Nanobody substitutions at a site on a SnoaL-like domain

A histidine in a helix, flanked by phenylalanine and leucine side chains, marked the site examined on the target, a SnoaL-like domain-containing protein from Actinomycetes. The binder was a 116-residue nanobody. Every structure and binding outcome described here came from computation, not experiment.

Target sequence: MTETTTRSETPAGHRLGQYVRFWNAPTEQEQLELAAAAFADGVEYRAEIGILSGTQALMDFRNQFVAHLGGAALRLRERPRVHHDRARLRWQILTEDGDGAPFATGTDVLHLDEDGRITSVTAFLDQAPEGFEPAAHH

Starting nanobody: QVQLVESGGGLVQPRGSLRLSCAASGFTSNIYYTSWYRQAPGKEREMVSTISNNGRYRNYSDSVKGRFTISRDNAKNTVYLHMNSLKPEDTAVYYCNALQLQGDPWGQGTQVTVSS

Predicted structure:
């Protein structure tokens, strides 16, 4: 018998909210504030197109991505799932030129440290944007 | 280490047409989107149009919809902006920029002047 209560997942809802707000924040000041609250130093973002390291790299990519699309928002498709030091977020990207259909959908798995800060994100596309094919890197 | 070179600008009459080219060289396989931006004197740079690397996604700002068309020729690593029904307010330096995971490559720009 494991009488030891498996430590309930840390109350991650606030932290995950900061993560989503980071991707949606329009200004560098808001992005820096949200990143400082949500991310551990040296956070890694591991996506199918490559790996970004550190808050500035995430901000640069996020801002360029939104600019190239003429505006974009990230919205969760369902309630996050959290257990132990892992969280799973299922998201969609909406663009201003869309007809209500998502530009893309995906799933992020977050790794959390003891303070509940995000140390890494593993990102998968569930529904890729029209015409997107991950490049063969060979 | 991607380089972008814009060309095709010039002086044109109102309601005229121009085609701009954005030629890419270097490690172009990691370009996911290419966009045209423009900057008029005293104004901030603004996005004009975007195309995905396979050409299937295309986006236009409201100010150019129906007048401008973006296209690409992947054999030449070149993105085109076909500008029709030009207006004096289209006068600007036009820049291309490519979205990569890392890096922010810009060209030097090409001037488009539409006489009033």
């Amino acid at each position: 018998m494991t009488e030891t209560t498996t430590r309930s997942e840390t109350p991650a809802g606030h932290r995950l909210g900061q993560y989503v707000r980071f991707w949606n924040a329009p200004t560098e000041q808001e992005q820096l504030e949200l990143a400082a609250a949500a991310f551990a130093d040296g956070v890694e973002y591991r996506a199918e197109i490559g790996i970004l390291s550190g808050t500035q790299a995430l901000m640069d990519f996020r801002n360029q991505f939104v600019a190239h699309l003429g505006g974009a928002a990230l919205r969760l498709r369902e309630r996050p799932r959290v257990h132990h030091d892992r969280a799973r977020l299922r998201w969609q990207i909406l663009t201003e030129d869309g007809d209500g259909a998502p530009f893309a959908t995906g799933t992020d798995v977050l790794h959390l440290d003891e303070d509940g800060r995000i140390t890494s994100v593993t990102a998968f596309l569930d529904q890729a944007p029209e015409g997107f094919e991950p490049a063969a890197h060979h | 280490q991607v380089q972008l070179v814009e060309s095709g600008g010039g002086l044109v009459q109102p309601r005229g047409s121009l085609r701009l080219s954005c030629a890419a060289s270097g490690f172009t396989s990691n370009i996911y989107y290419t966009s045209w931006y423009r900057q008029a004197p005293g104004k901030e740079r603004e996005m004009v149009s975007t195309i995905s690397n396979n050409g299937r996604y295309r986006n236009y700002s409201d100010s150019v919809k129906g007048r401008f068309t973006i296209s690409r020729d992947n054999a030449k690593n070149t993105v085109y902006l076909h500008m029709n029904s030009l207006k004096p307010e289209d006068t600007a330096v036009y820049y291309c920029n490519a979205l990569q995971l890392q890096g922010d490559p810009w060209g030097q720009g090409t001037q488009v002047t539409v006489s009033s």

Numbering is sequential along each chain, not by an antibody scheme, and all substitutions were in the binder. Each round modified the current lead, initially the starting nanobody, and was judged against it.

1. The first round combined S to M at position 35 (CDR1) with R to K at position 56 (CDR2). The serine had hydrogen-bonded to and packed against target H68, while the arginine grazed target E130 and G131. For this pair, predicted binding was much lower. No reliable pose emerged, possibly because methionine was too bulky beside the histidine.

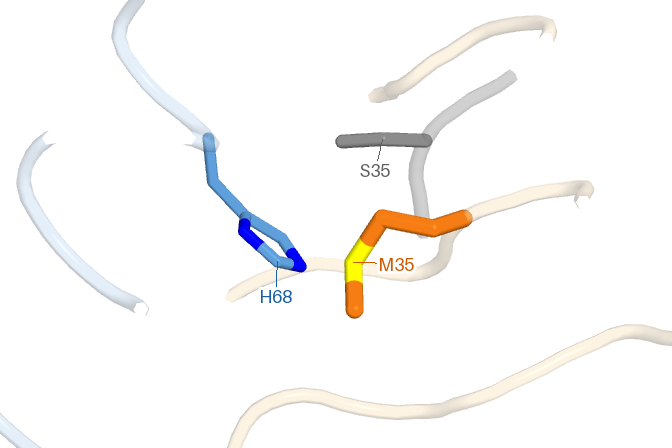
S to M at position 35 beside target H68, with the old side chain gray, the new one orange and the target blue. Dashes in these pictures mark polar contacts in a single prediction; only those that persist from model to model count as bonds in the text.

2. N to H at position 54 (CDR2) accompanied G to V at position 103 (CDR3). The asparagine had rested on target G131, and the glycine had brushed target Q64. The computed result was a large loss relative to the current lead. The binder could not be placed with confidence. Both substitutions added bulk, and either could have been responsible.

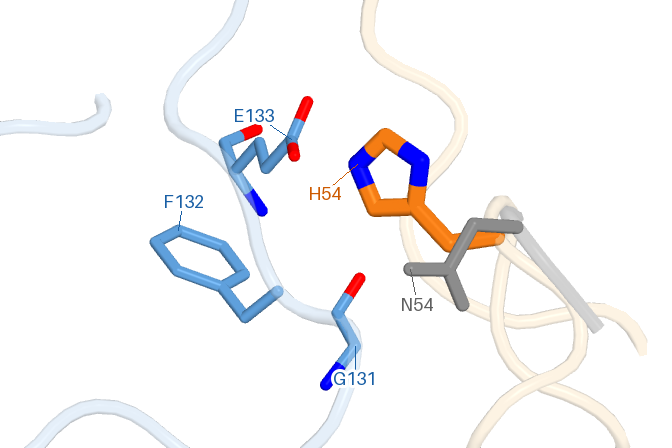
N to H at position 54, overlaid on the earlier pose, with target G131, F132 and E133.

3. N to D at position 53 (CDR2) was paired with N to R at position 97 (CDR3). The former asparagine had skimmed target G131, and the latter had packed against and hydrogen-bonded to target H68. As modeled, the pair appeared to impair binding severely. The pose became uncertain, perhaps because a long, charged arginine fitted poorly beside the histidine.

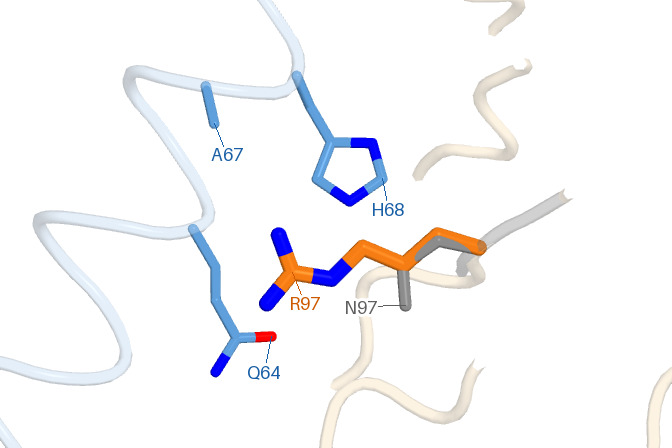
N to R at position 97, overlaid on the earlier pose, with target Q64, A67 and H68.

4. This round made Y to F at position 57 (CDR2) and L to Q at position 101 (CDR3). The tyrosine had lain against target L69 and F103, and the leucine against target I49, G50, L52 and F61. The predicted consequence was greatly weakened binding, without a dependable pose. Losing the tyrosine hydroxyl or bringing an amide onto a nonpolar patch could have explained it.

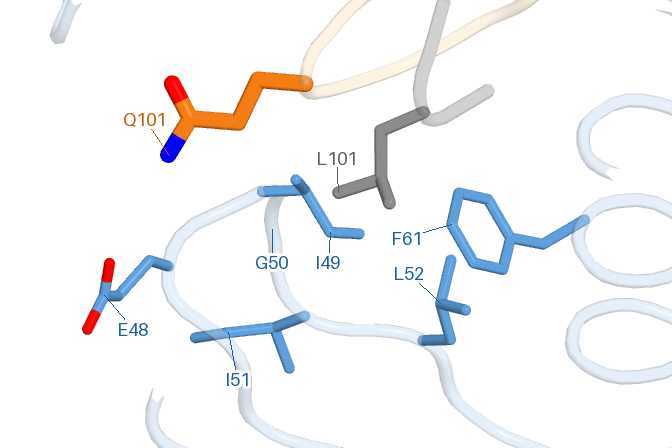
L to Q at position 101, with target E48 through L52 and F61.

5. N to Y at position 30 (CDR1) came with L to H at position 99 (CDR3). The asparagine had scarcely reached target H137, whereas the leucine sat among target F61, Q64, F65 and H68, its backbone hydrogen-bonded to the last. The computed outcome was a large loss of binding. No convincing complex formed, plausibly because polar histidine suited that aromatic patch poorly.

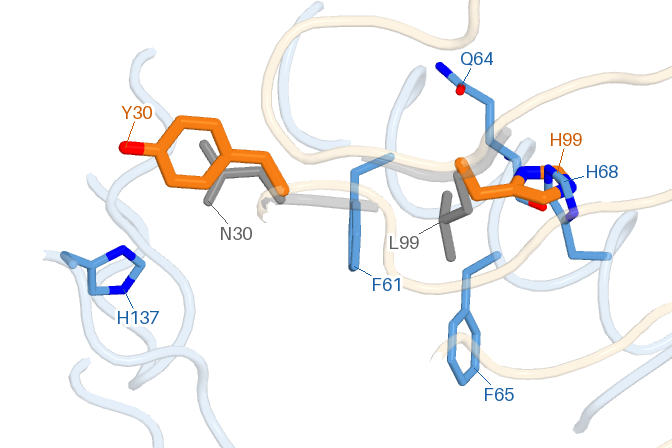
L to H at position 99 and N to Y at position 30, overlaid on the earlier pose, with target F61, Q64, F65, H68 and H137.

6. T to S at position 34 (CDR1) joined Y to N at position 57. The threonine had lightly touched target H68, and the tyrosine had covered target L69 and F103. The prediction flagged a possible large loss of affinity. The pose was unresolved, but a small amide was probably a poor replacement for a ring against those hydrophobic residues.

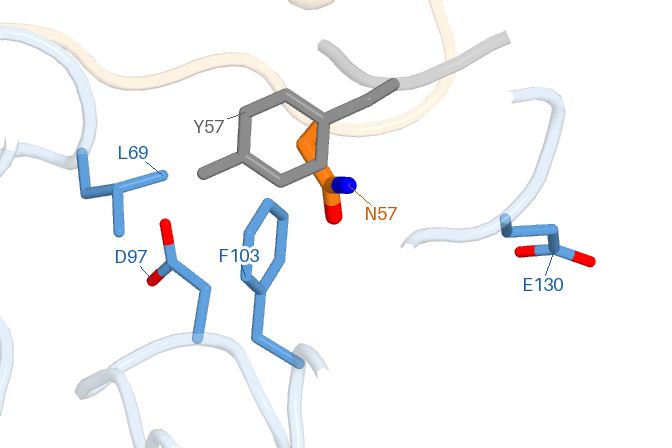
Y to N at position 57, with target L69, D97, F103 and E130.

7. Y to E at position 57 was combined with D to H at position 104 (CDR3). The tyrosine had contacted target L69 and F103, and the aspartate target Q64. For this variant, modeled binding was far lower, with no trustworthy placement. A carboxylate beside nonpolar side chains may have been costly, although its effect was not isolated.

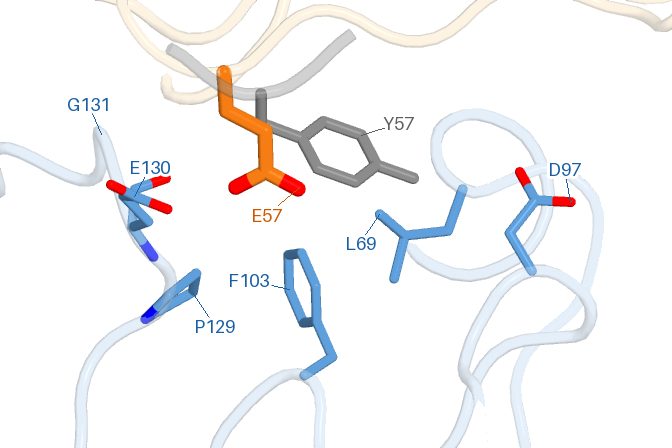
Y to E at position 57, with target L69, D97, F103 and P129 through G131.

8. S to T at position 35 and N to Y at position 54 replaced residues that had met target H68 and G131, respectively. The predicted result was a large loss against the current lead, still the starting nanobody. No pose was well supported. Threonine kept a hydroxyl, so crowding at either position was a plausible cause.

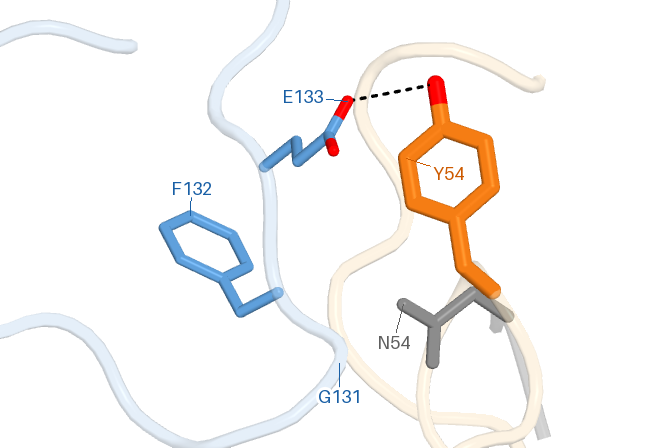
N to Y at position 54, with target G131, F132 and E133.

9. In CDR3, L to P at position 101 accompanied Q to N at position 102. The leucine had spanned target I49, G50, L52 and F61, and the glutamine had grazed target I51 and L52. In the model, the pair appeared to enhance binding, and both were carried forward. The proline touched only target G50, and the asparagine had no stable partner. Binder framework residues Y37 and M47 gained packing against target H68, the methionine also reaching target A67. Binder N97 and L99 lost their hydrogen bonds to the histidine, and binder D104 left target Q64. Proline may have stiffened the loop and reseated the binder.

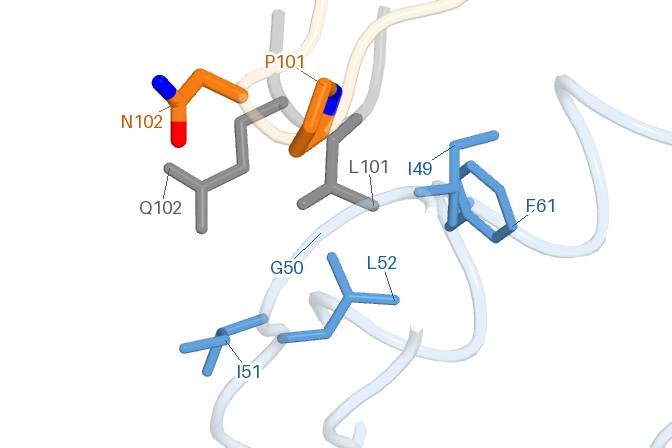
L to P at position 101 and Q to N at position 102, with target I49 through L52 and F61.

10. N to R at position 53 was made with N to S at position 54. In the current lead, binder N53 had hydrogen-bonded to the backbone of target E133, while binder N54 lay against target G131 and E133 and hydrogen-bonded to the latter. The computed consequence was sharply weakened binding. No credible pose remained, perhaps because the altered side-chain lengths disrupted those bonds.

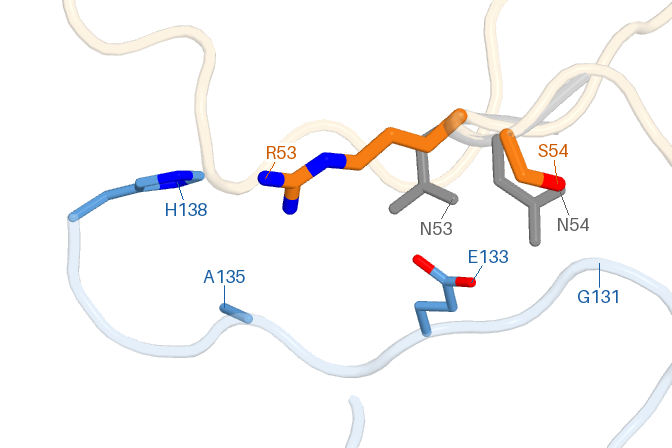
N to R at position 53 and N to S at position 54, overlaid on the earlier pose, with target G131, E133, A135 and H138.

11. A to P at position 98 (CDR3) was paired with G to S at position 103. Both old residues had brushed target Q64, and the alanine also target H68. The predicted outcome was a gain in binding, and the variant became the current lead. The serine backbone hydrogen-bonded to target Q64, while the proline only skimmed target H68. Binder K65 formed a salt bridge with target D97, and binder N102 a hydrogen bond to the backbone of target I51. Both substitutions restricted backbone freedom, which may have helped organize CDR3.

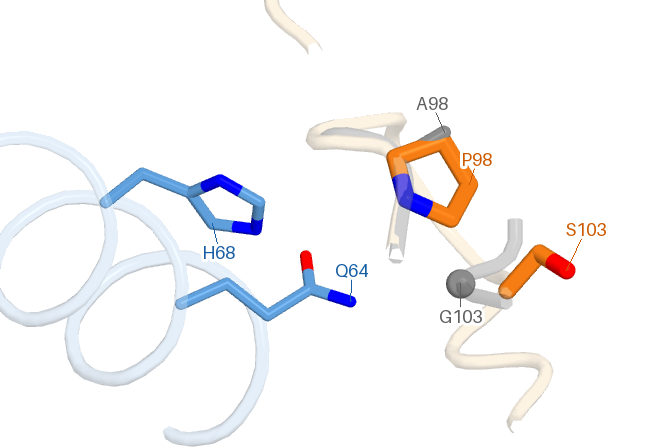
A to P at position 98 and G to S at position 103, with target Q64 and H68.

12. Y to L at position 33 (CDR1) came with Q to L at position 100 (CDR3). The tyrosine had leaned on target F103, and the glutamine had just reached target Q64. The prediction flagged a possible affinity gain, and both substitutions were kept. Binder L33 settled against target L69, and binder L100 grazed target F61 and Q64. The salt bridge from binder K65 and the hydrogen bond from binder S103 disappeared, so a better nonpolar fit may have outweighed them.

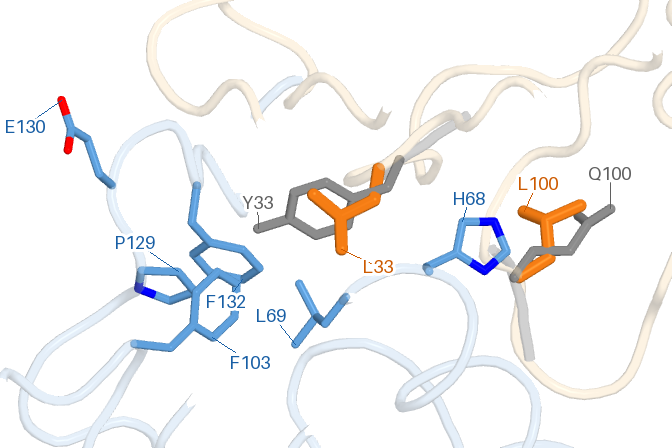
Y to L at position 33 and Q to L at position 100, with target H68, L69, F103 and F132.

13. In CDR2, S to K at position 52 accompanied R to H at position 58. The serine had rested on target G131, and the arginine had marginally contacted target D97. For this pair, predicted binding was much lower. The lysine only brushed target A128, the histidine had no consistent partner, and binder N54 left target G131. Binder L33 and K65 gained contacts with target F103 and D97, respectively. The long lysine may have pushed CDR2 off the target loop.

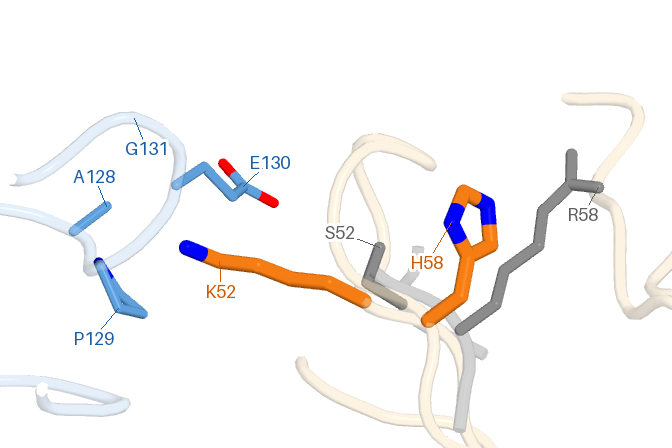
S to K at position 52 and R to H at position 58, with target A128 through G131.

14. L to N at position 33 and N to Q at position 54 replaced residues that had lain against target L69 and G131, respectively. The modeled result was a large loss relative to the current lead. The binder found no reliable placement, possibly because asparagine could not reproduce the hydrophobic contact between the leucines.

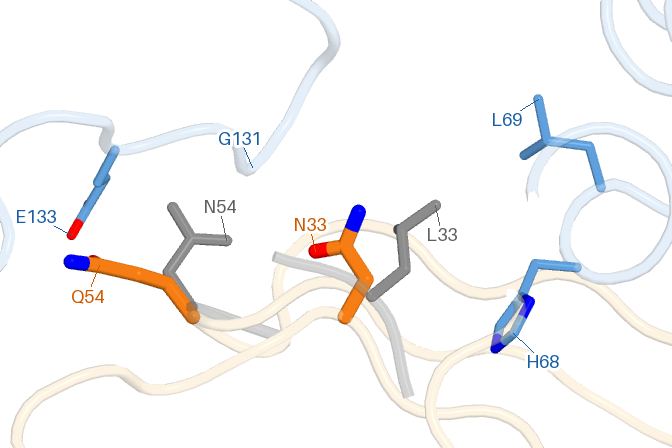
L to N at position 33 and N to Q at position 54, overlaid on the earlier pose, with target H68, L69, G131 and E133.

15. N to D at position 102 joined S to A at position 103. The asparagine had hydrogen-bonded to the backbone of target I51, and the serine had skimmed target Q64. As modeled, the pair appeared to impair binding. The aspartate made no lasting contact, and the alanine still skimmed target Q64, but binder D104 lost the packing it had regained there. Aspartate lacks the amide hydrogen-bond donor, which probably cost the backbone bond.

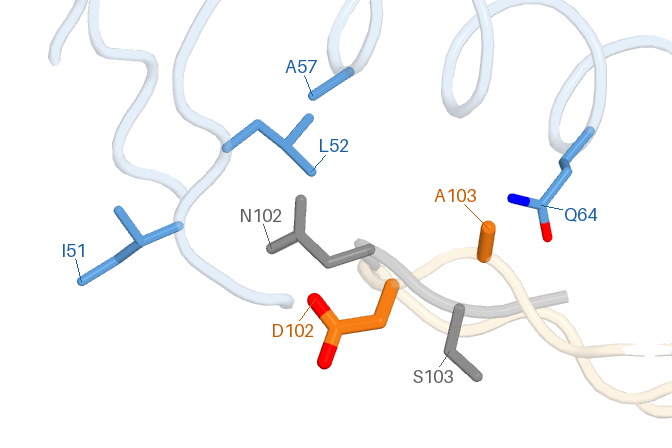
N to D at position 102 and S to A at position 103, with target I51, L52, A57 and Q64.

16. Y to P at position 57 was combined with L to F at position 99. The tyrosine had covered target L69 and F103, and the leucine target F61, Q64, F65 and H68. The predicted consequence was weakened binding. Phenylalanine kept the leucine's partners and added target I49, but proline made no steady contact, and binder Y37 lost a hydrogen bond to the backbone of target H68. New contacts from binder Y32, R58 and L100 apparently did not compensate.

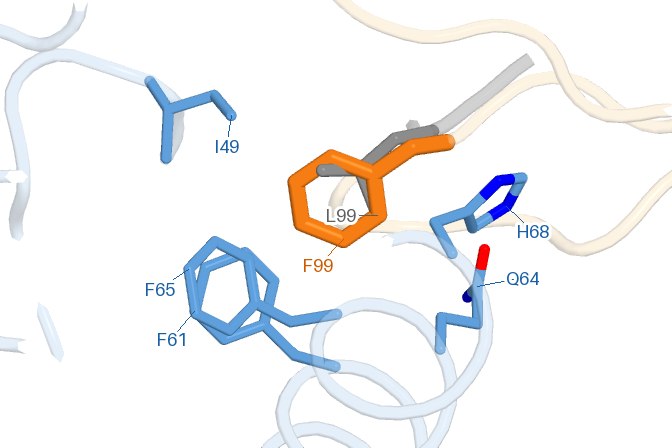
L to F at position 99, with target I49, F61, Q64, F65 and H68.

17. N to Q at position 54 was paired with L to H at position 100. The asparagine had rested on target G131, and the leucine had grazed target F61 and Q64. The computed outcome was a loss of binding. The binder adopted a different pose, with the glutamine lightly touching target I49 and G50, and the histidine target D60 and Q64. These contacts did not reveal which substitution caused the shift.

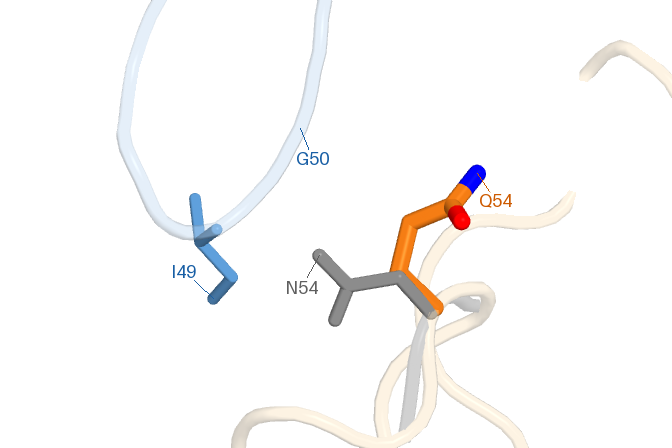
N to Q at position 54, with the old binder overlaid on the new pose, beside target I49 and G50.

18. P to A at position 98 accompanied L to I at position 100. The proline had brushed target H68, and the leucine target F61 and Q64. The prediction flagged a possible affinity loss. Alanine still brushed target H68, and isoleucine only target Q64. Such small contact changes explained little, though loop shape or stiffness may have mattered.

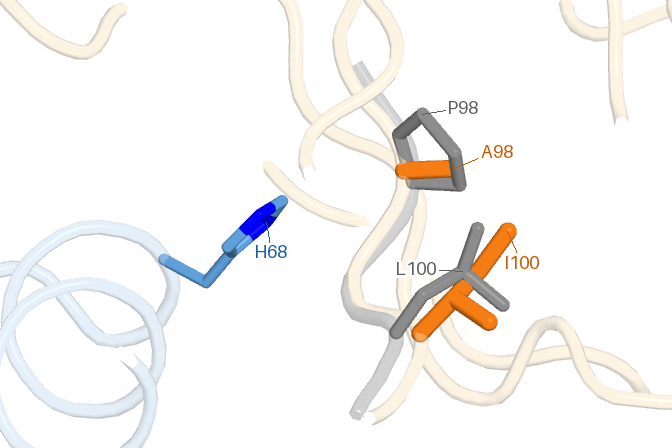
P to A at position 98 and L to I at position 100, with target H68.

The best design overall came from round 12, with a confidently modeled interface and far better predicted binding than the start. It carried Y to L at position 33, A to P at 98, Q to L at 100, L to P at 101, Q to N at 102 and G to S at 103.

Final nanobody: QVQLVESGGGLVQPRGSLRLSCAASGFTSNIYLTSWYRQAPGKEREMVSTISNNGRYRNYSDSVKGRFTISRDNAKNTVYLHMNSLKPEDTAVYYCNPLLPNSDPWGQGTQVTVSS

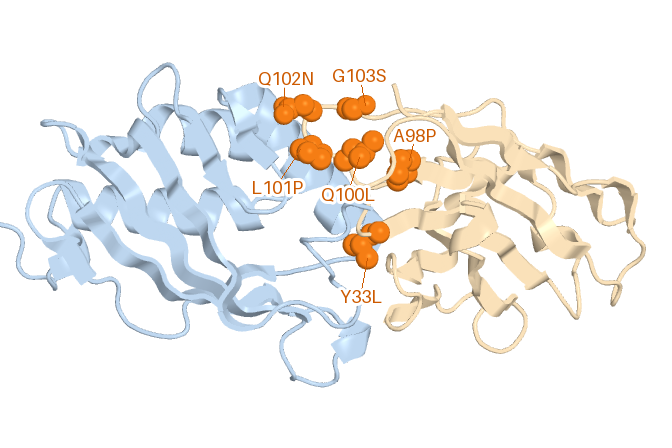
The whole final complex, with the target pale blue, the binder pale orange and side chains that differ from the start as orange spheres.

The predictions favored a binder that surrounded target H68 and covered the hydrophobic surface beside it. Small binder S35 lay against the histidine, binder Y37 and T50 hydrogen-bonded to its backbone, and binder N59 to that of target L69. The preferred nonpolar contacts came from leucine at binder position 99 against target F61 and F65, tyrosine at 57 against target L69 and F103, and leucine at 33 against target L69. Binder Y32 covered target I49, F132 and P134, while compact binder S52 and N54 suited target G131. In CDR3, the predictions favored prolines at 98 and 101, leucine at 100, serine at 103, and asparagine at 102 to reach the target backbone.

Predicted binding fell in variants with larger side chains at binder positions 35, 52 or 97, polar replacements at 33, 99 or 101, aspartate at 102, or any tested replacement at 53, 54 or 57. Because substitutions always came in pairs, these preferences remained inferences. Overall, the predictions favored close nonpolar packing and a constrained CDR3, and disfavored added bulk or charge beside target H68 and G131.